# A nanobody against an actinomycete ester cyclase

A leucine on a surface loop, flanked by prolines from neighbouring loops, marks this site on an ester cyclase from Actinomycetes. Every effect on binding described here comes from a computed assessment of a modelled structure, with no experiment behind it.

Target sequence: MGTEENKAIIRRFVEEIPNMGNLAAADELVAGVFTLHFPNMPPIEGAQAFNEIPTAIRTAFPDLVETIEELVAEGDRVVERFTLRGTHLGEFMGIPPTGKPVSWTAMAFYRLEDGRIAECWVEANFLGLALQTGAASAARGLLT

Starting nanobody: EVQLVESGGGLVQAGGSLRLSCVASGITLGNSHLAWYRQPPGNERDWVATILGDKLFYADSVKGRFTVSRDNAKNTLYLQMNSLEPEDTATYYCWDHKYQIWGQGTLVTVSS

Modelled complex:
């Protein structure tokens, strides 16, 4: 697979799953042997487990939009730099809904295999999210 | 000119009910993202309820007692408040996400 084809797979993933909630698209886009590395969690195995994270996020932020800021690809790897926006309307990470609009940045490192996502590493600015919801205040001094 | 105007506030005894209205002008409410917030005296503005398309969301403190609804023909957002408690005393505001605008508020006072 060329790097442009790999980028196209990531664009389609972002459109179908985080942006549309079409979790059935994972059967087509995600490999049968799949590993997700999400912050502060042990690795999550399997394509079915992969859908659990977008489901939890969309439950908490039903109007979630993921915007791709940049895609970089080399070999079988793609890096997505992105922004998530939504309204905090459900419980997330133990924080009750606040009704507040929120925006946070993240990066995802994808490894593709035979035209499917086989492994993904996510890093996200959850501190920024916690500050916007009011769940954290001690770190505000570090950010000003 | 885009405006949101709340009405229906007043003094009510604990256990009572009130229905708040928010009439929009200069915009069509439609399937927009609309919310109710409240500001208790001397406190920050707190989220109460949201209508997002056909979905309804409520703060835990008001679930089962408050109902948000919309009448598109009247371009009006409603908040039905039942089983009112003194802690519900606040100025209530409606908010439109698309235009990022607030109404002027309507005062609800719940006496014990």
């Amino acid at each position: 697979m060329g790097t442009e084809e790999n980028k196209a797979i990531i664009r389609r993933f972002v459109e179908e799953i985080p942006n549309m909630g079409n979790l059935a698209a994972a059967d087509e886009l995600v490999a049968g042997v799949f590993t997700l590395h999400f912050p502060n969690m042990p690795p999550i195995e399997g394509a079915q487990a992969f859908n659990e994270i977008p489901t939890a996020i969309r439950t908490a932020f039903p109007d979630l939009v993921e915007t791709i800021e940049e895609l970089v690809a080399e070999g079988d790897r793609v890096v997505e730099r992105f922004t998530l926006r939504g309204t905090h309307l459900g419980e997330f990470m133990g924080i009750p809904p606040t009704g507040k609009p929120v925006s946070w940045t993240a990066m995802a490192f994808y490894r593709l295999e035979d035209g499917r996502i086989a492994e993904c590493w996510v890093e996200a600015n959850f501190l920024g999210l916690a500050l916007q919801t009011g769940a954290a205040s001690a770190a505000r001094g570090l950010l000003t | 000119e885009v405006q949101l105007v709340e009405s229906g506030g007043g003094l009510v005894q604990a256990g009572g009910s009130l229905r708040l209205s928010c009439v929009a002008s200069g915009i069509t409410l439609g399937n927009s993202h609309l919310a109710w917030y409240r500001q208790p005296p001397g406190n920050e503005r707190d989220w109460v309820a949201t209508i997002l398309g056909d979905k309804l969301f409520y703060a835990d403190s008001v679930k089962g007692r408050f109902t948000v609804s919309r009448d598109n023909a009247k371009n009006t957002l409603y908040l039905q408040m039942n089983s009112l408690e003194p802690e519900d005393t606040a100025t209530y505001y409606c908010w439109d996400h698309k235009y990022q605008i607030w109404g002027q508020g309507t005062l609800v006072t719940v006496s014990s």

Numbering runs sequentially along each chain, without an antibody scheme. That leucine is target L89. The binder's framework W47 lies across it and target P97, T98 and G99, while binder Y37 hydrogen-bonds to the backbone of G99. All replacements are in the binder, and each design builds on the running best, initially the starting nanobody.

## CDR2 and its neighbours

Q: Binder L52 touches target P62 and D63, and binder F57 touches P62 and L89. How would L52F/F57I change engagement with the target?

A: It is predicted to weaken engagement greatly, and the model finds no reliable pose. Flat aromatic rings stack well against proline, so losing the ring at 57 may be costly, although L52F could also contribute.

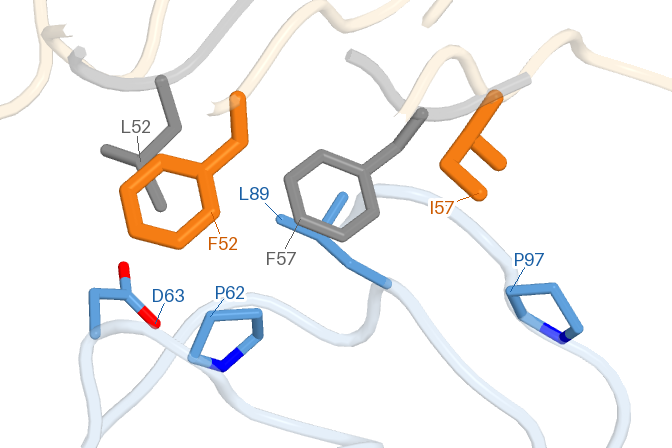
L52F/F57I beside target P62, D63, L89 and P97, with old side chains gray, new ones orange and target residues blue. These views use one predicted model apiece and draw its polar contacts as dashes; some don't hold up in repeat predictions, and the text doesn't count them.

Q: Binder H33 rests against target T87, T50 against L89, and F57 against P62 and L89. My colleague thinks H33I/T50N/F57L binds more poorly than the running best. Do the predictions agree?

A: Yes, they rank it far lower, with no convincing placement. The ring at 57 is again gone, and a polar amide probably suits L89 less well than threonine, with its methyl group.

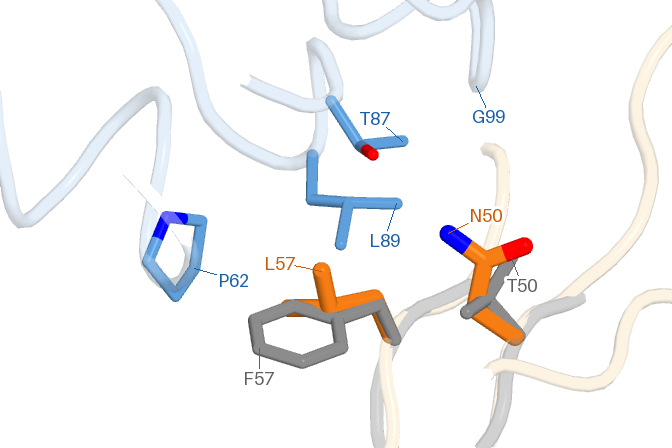
F57L and T50N, overlaid on the earlier pose, near target P62, T87, L89 and G99.

Q: Binder T50 contacts target L89, while H97 in CDR3 only grazes T87. Is the predicted effect of T50R/H97F on affinity enhancing, neutral or detrimental?

A: Strongly detrimental, and the pose becomes uncertain. A long, charged arginine seems ill suited to the space beside a leucine, but its effect cannot be separated from that of H97F.

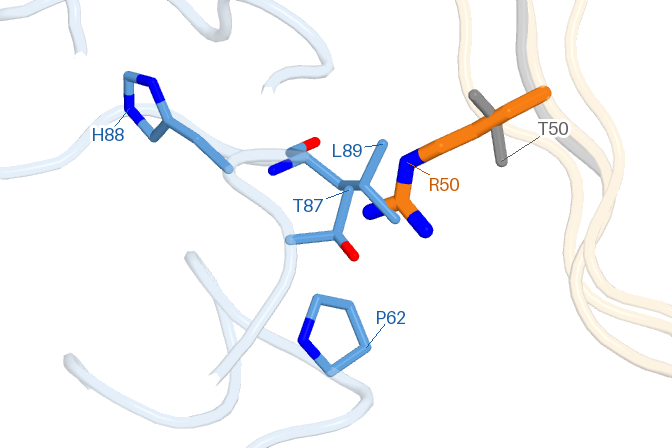
T50R, overlaid on the earlier pose, near target P62, T87, H88 and L89.

Q: Binder H33 meets target T87, T50 meets L89, and L52 meets P62 and D63. Is H33L/T50W/L52Y expected to increase affinity?

A: No, a large decrease is expected, with no dependable docking. Tryptophan is far bulkier than threonine and may crowd L89, though the other replacements remain possible causes.

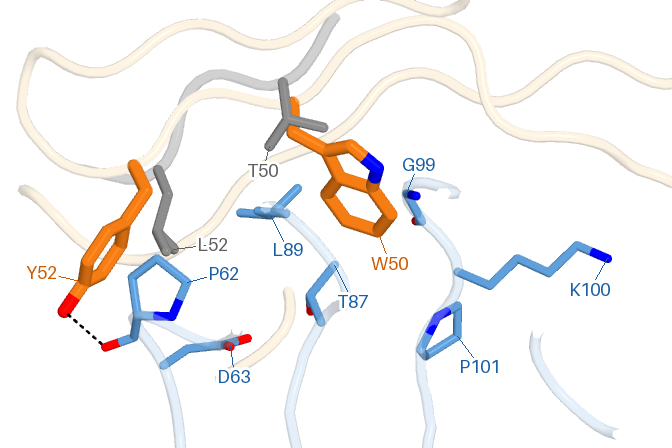
T50W and L52Y near target P62, D63, T87 and L89.

Q: Binder L52 and F57 both cover target P62, and also reach D63 and L89 respectively. Is L52N/F57S an upgrade?

A: No, it is a steep predicted downgrade that leaves the binder without a settled position. Small polar side chains probably remove much of the hydrophobic cover from the proline and leucine.

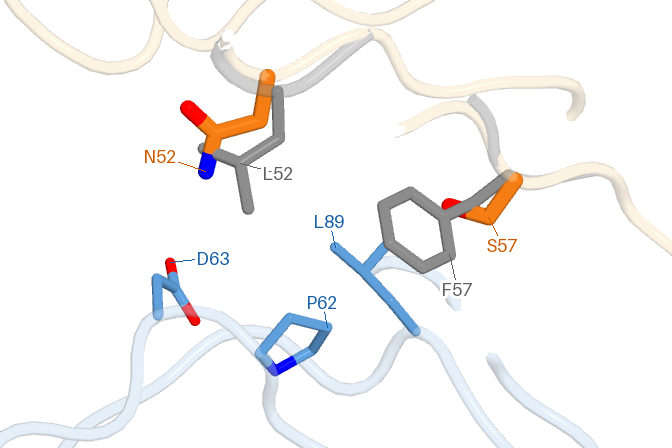
L52N/F57S, overlaid on the earlier pose, near target P62, D63 and L89.

## CDR1 and CDR2 across T87 and P62

Q: Binder H33 touches target T87, L52 touches P62 and D63, and F57 touches P62 and L89. Would H33Y/L52R/F57Y leave binding unaffected?

A: No, modelled binding drops sharply, and no trustworthy pose emerges. Arginine could in principle pair with D63, but nothing here supports that. It may fit P62 poorly, or tyrosine may be too large at 33.

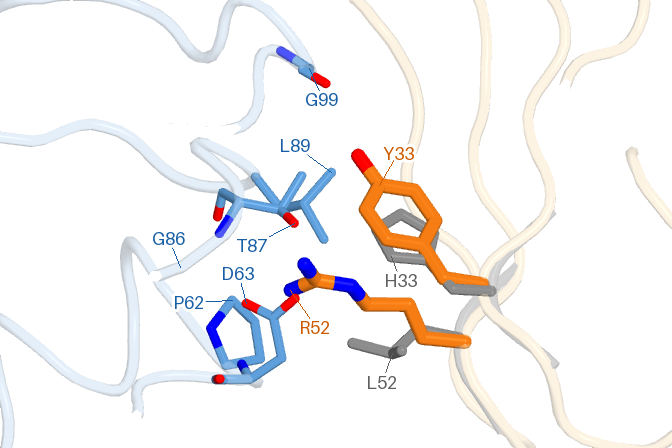
L52R and H33Y, overlaid on the earlier pose, near target P62, D63, G86 and T87.

Q: Binder H33 lies against target T87 and F57 against P62 and L89, while Q100 makes no lasting target contact. How would H33L/F57Y/Q100E change engagement?

A: It is predicted to strengthen engagement, and this becomes the running best. Binder L33 still meets T87, Y57 still meets P62 and L89, and E100 has no steady partner. Leucine may fit the threonine's methyl group better, while tyrosine preserves the ring, but the unchanged contacts do not reveal which replacement helps.

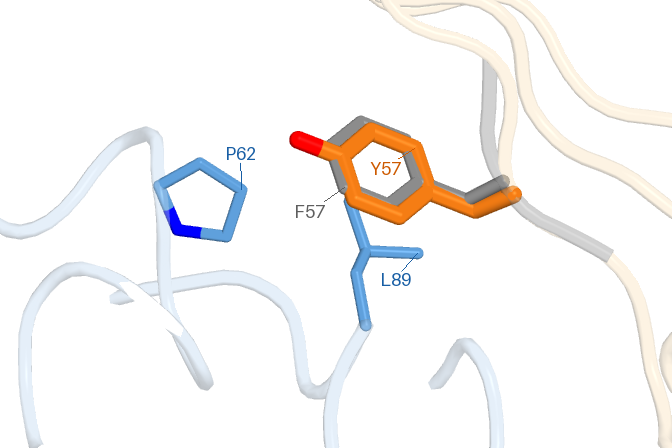
F57Y beside target P62 and L89.

Q: Binder L33 now contacts target T87, and Y57 contacts P62 and L89. My colleague suspects that L33Y/Y57F binds more poorly than the running best. What is your opinion?

A: The prediction backs your colleague by a wide margin, and the pose is no longer clear. Phenylalanine at 57 docks in the starting design, whereas both designs with Y33 lose their pose. This suggests too little room for tyrosine beside T87.

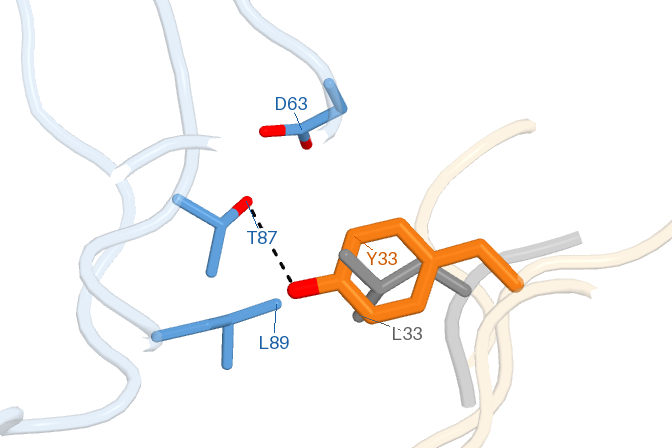
L33Y near target D63, T87 and L89.

## The surface from P62 to P101

Q: In the running best, binder L52 touches target P62, and H97 just brushes T87. Classify the predicted effect of L52Y/H97R on affinity: enhancing, neutral or detrimental?

A: Enhancing, and both replacements are carried forward. Binder Y52 spans P62 and D63, R97 hydrogen-bonds to T87, and the unchanged binder W95 now rests against target P101. Arginine's reach and tyrosine's broad face plausibly both help, though neither is tested alone. Since H33L and L52Y now work together, T50W looks the likeliest culprit in the earlier design that included them.

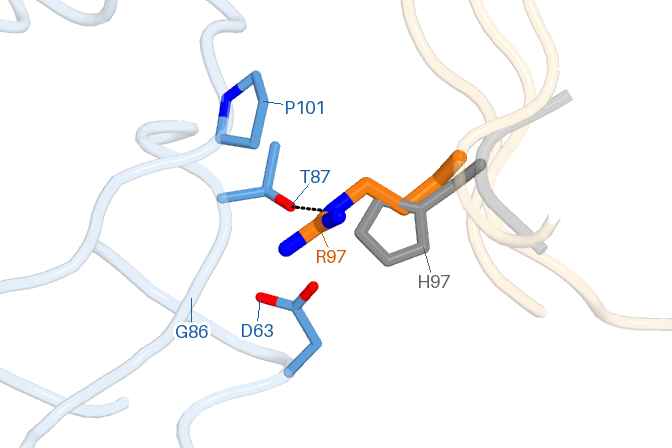
H97R near target D63, G86, T87 and P101.

Q: Binder T50 and Y57 lean on target L89, and Y52 covers P62 and D63. Is T50N/Y52S/Y57Q expected to increase affinity?

A: No, affinity is expected to fall a long way, and the model cannot place the binder with confidence. Removing both rings and adding amides probably leaves a poor match for this largely nonpolar patch.

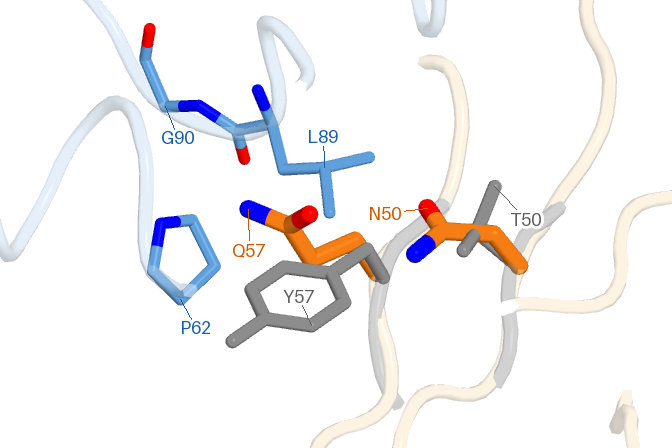
Y57Q and T50N, overlaid on the earlier pose, near target P62, L89 and G90.

Q: Neither binder L34 in CDR1 nor D54 in CDR2 holds a steady contact with the target. Is L34V/D54T an upgrade?

A: Yes, it is a predicted upgrade and the new running best. Neither V34 nor T54 engages the target steadily, so their contacts do not explain the gain. An indirect effect on loop shape is possible. In this design binder R97 also forms a salt bridge with target D63 and lies against P101.

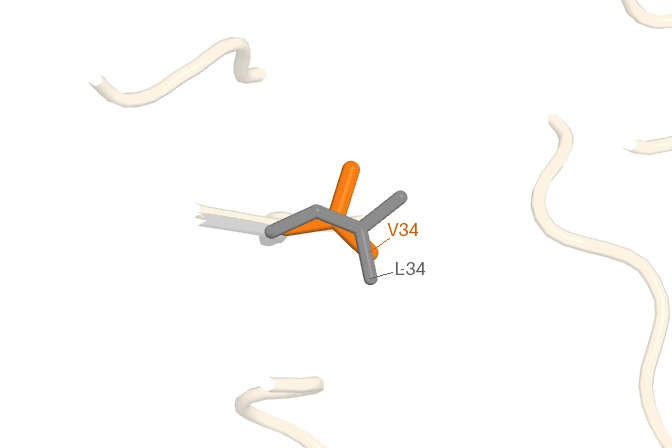
L34V, with no target residue near enough to be drawn.

## Around L89 and D63

Q: Binder T50 touches target L89, while R97 pairs with D63, hydrogen-bonds to T87 and contacts P101. Would T50V/R97V leave binding unaffected?

A: No, predicted binding falls steeply, without a credible pose. Valine resembles threonine in shape, making R97V the stronger suspect, since a short hydrocarbon can supply neither salt bridge nor hydrogen bond. The hydroxyl of T50 may matter too.

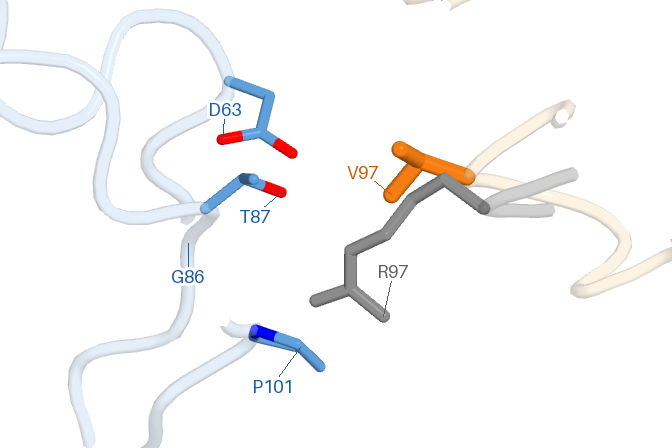
R97V near target D63, G86, T87 and P101.

Q: Binder T50 sits against target L89, and Y52 against P62 and D63. How would T50E/Y52M change engagement?

A: The model predicts much weaker engagement and offers no firm placement. Glutamate would put a charge against the leucine, and flexible methionine may cover P62 less well than tyrosine.

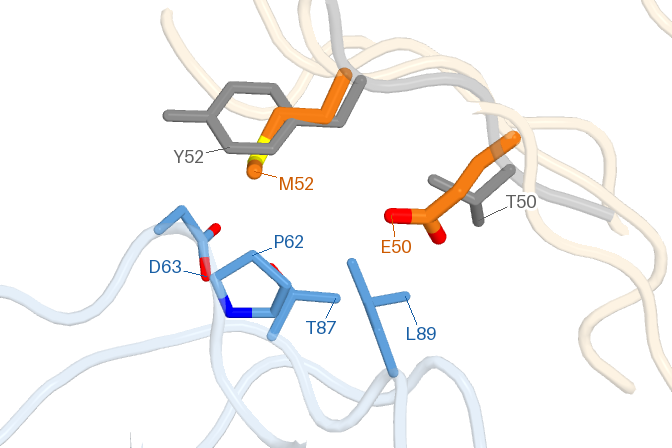
Y52M and T50E near target P62, D63, T87 and L89.

Q: Binder T50 and Y57 both meet target L89, and Y57 also meets P62. Is my colleague justified in thinking that T50F/Y57E binds more poorly than the running best?

A: Yes, computed binding is far poorer, and the docking is unresolved. A ring at 50 evidently does not make up for the change at 57. It may crowd the site, while glutamate offers little to proline or leucine.

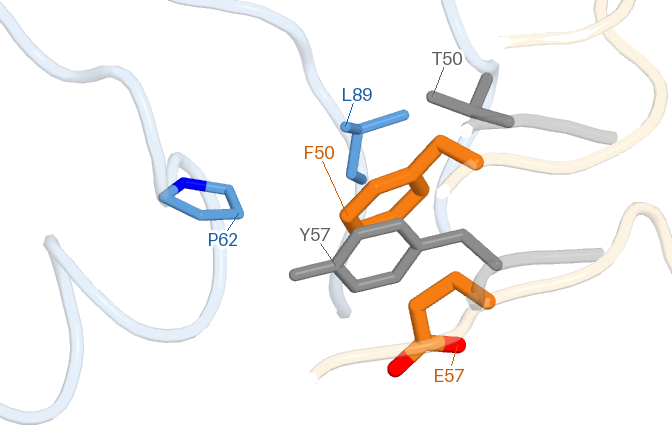
Y57E and T50F beside target P62 and L89.

Q: Binder T50 contacts target L89, and R97 engages D63, T87 and P101. Is the predicted effect of T50M/R97V enhancing, neutral or detrimental?

A: Heavily detrimental, with no reliable pose. R97V has now fared badly alongside two different hydrophobic residues at 50. That points toward the loss of arginine, although both designs also give up T50.

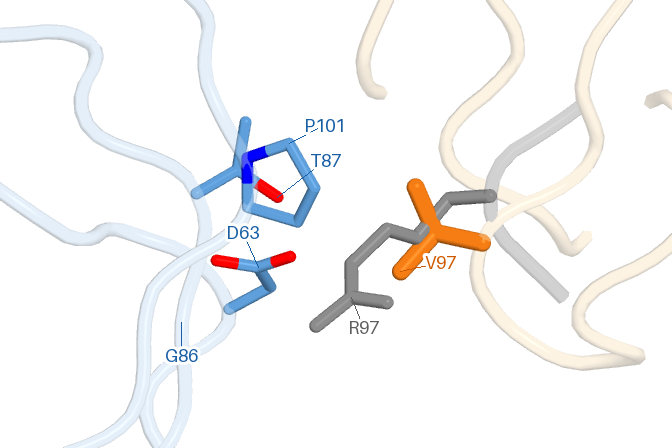
R97V beside target D63, G86, T87 and P101.

Q: Binder Y52 covers target P62 and D63, and W95 rests on P101. Is Y52E/W95V expected to increase affinity?

A: No, a large decrease is expected, and the binder's position becomes uncertain. Glutamate may be repelled by D63, and valine probably cannot cover P101 as tryptophan does.

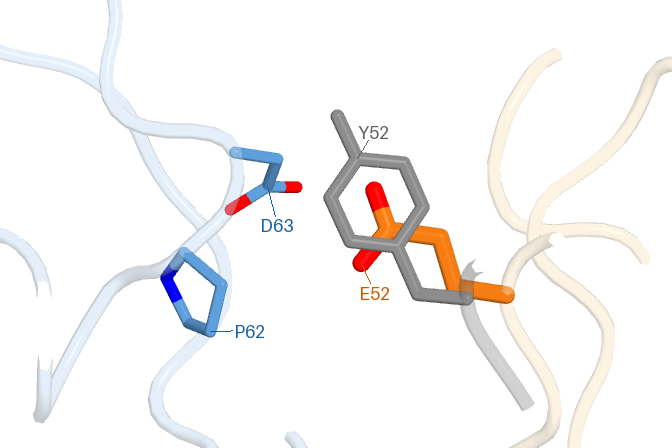
Y52E beside target P62 and D63.

## The whole interface

The best design overall carries H33L/L34V/L52Y/D54T/F57Y/H97R/Q100E. Its predicted binding is far better than the starting nanobody's, though the modelled interface is only moderately confident.

Final nanobody: EVQLVESGGGLVQAGGSLRLSCVASGITLGNSLVAWYRQPPGNERDWVATIYGTKLYYADSVKGRFTVSRDNAKNTLYLQMNSLEPEDTATYYCWDRKYEIWGQGTLVTVSS

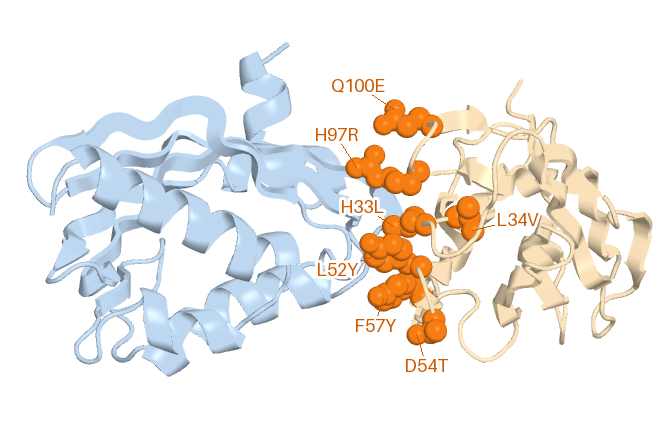
The final complex, with the target pale blue, the binder pale orange and side chains that differ from the start as orange spheres.

The predictions favor aromatic cover for the target's prolines and leucine: binder Y52 over P62 and D63, Y57 over P62 and L89, and W95 on P101. Framework W47 and Y37, never varied, supply the contact around L89 and P97 and the hydrogen bond to G99. At binder position 97, the preference is for a long, positive hydrogen-bond donor, with arginine reaching D63, T87 and P101. Leucine suits position 33, against D63 and T87, and compact threonine suits position 50, beside L89.

The predictions disfavor tyrosine at 33, small or charged residues at 52, a non-aromatic residue at 57, and valine at 95 or 97. Every design that replaces T50 also does much worse. Because replacements always come in groups, these preferences are inferences from combinations.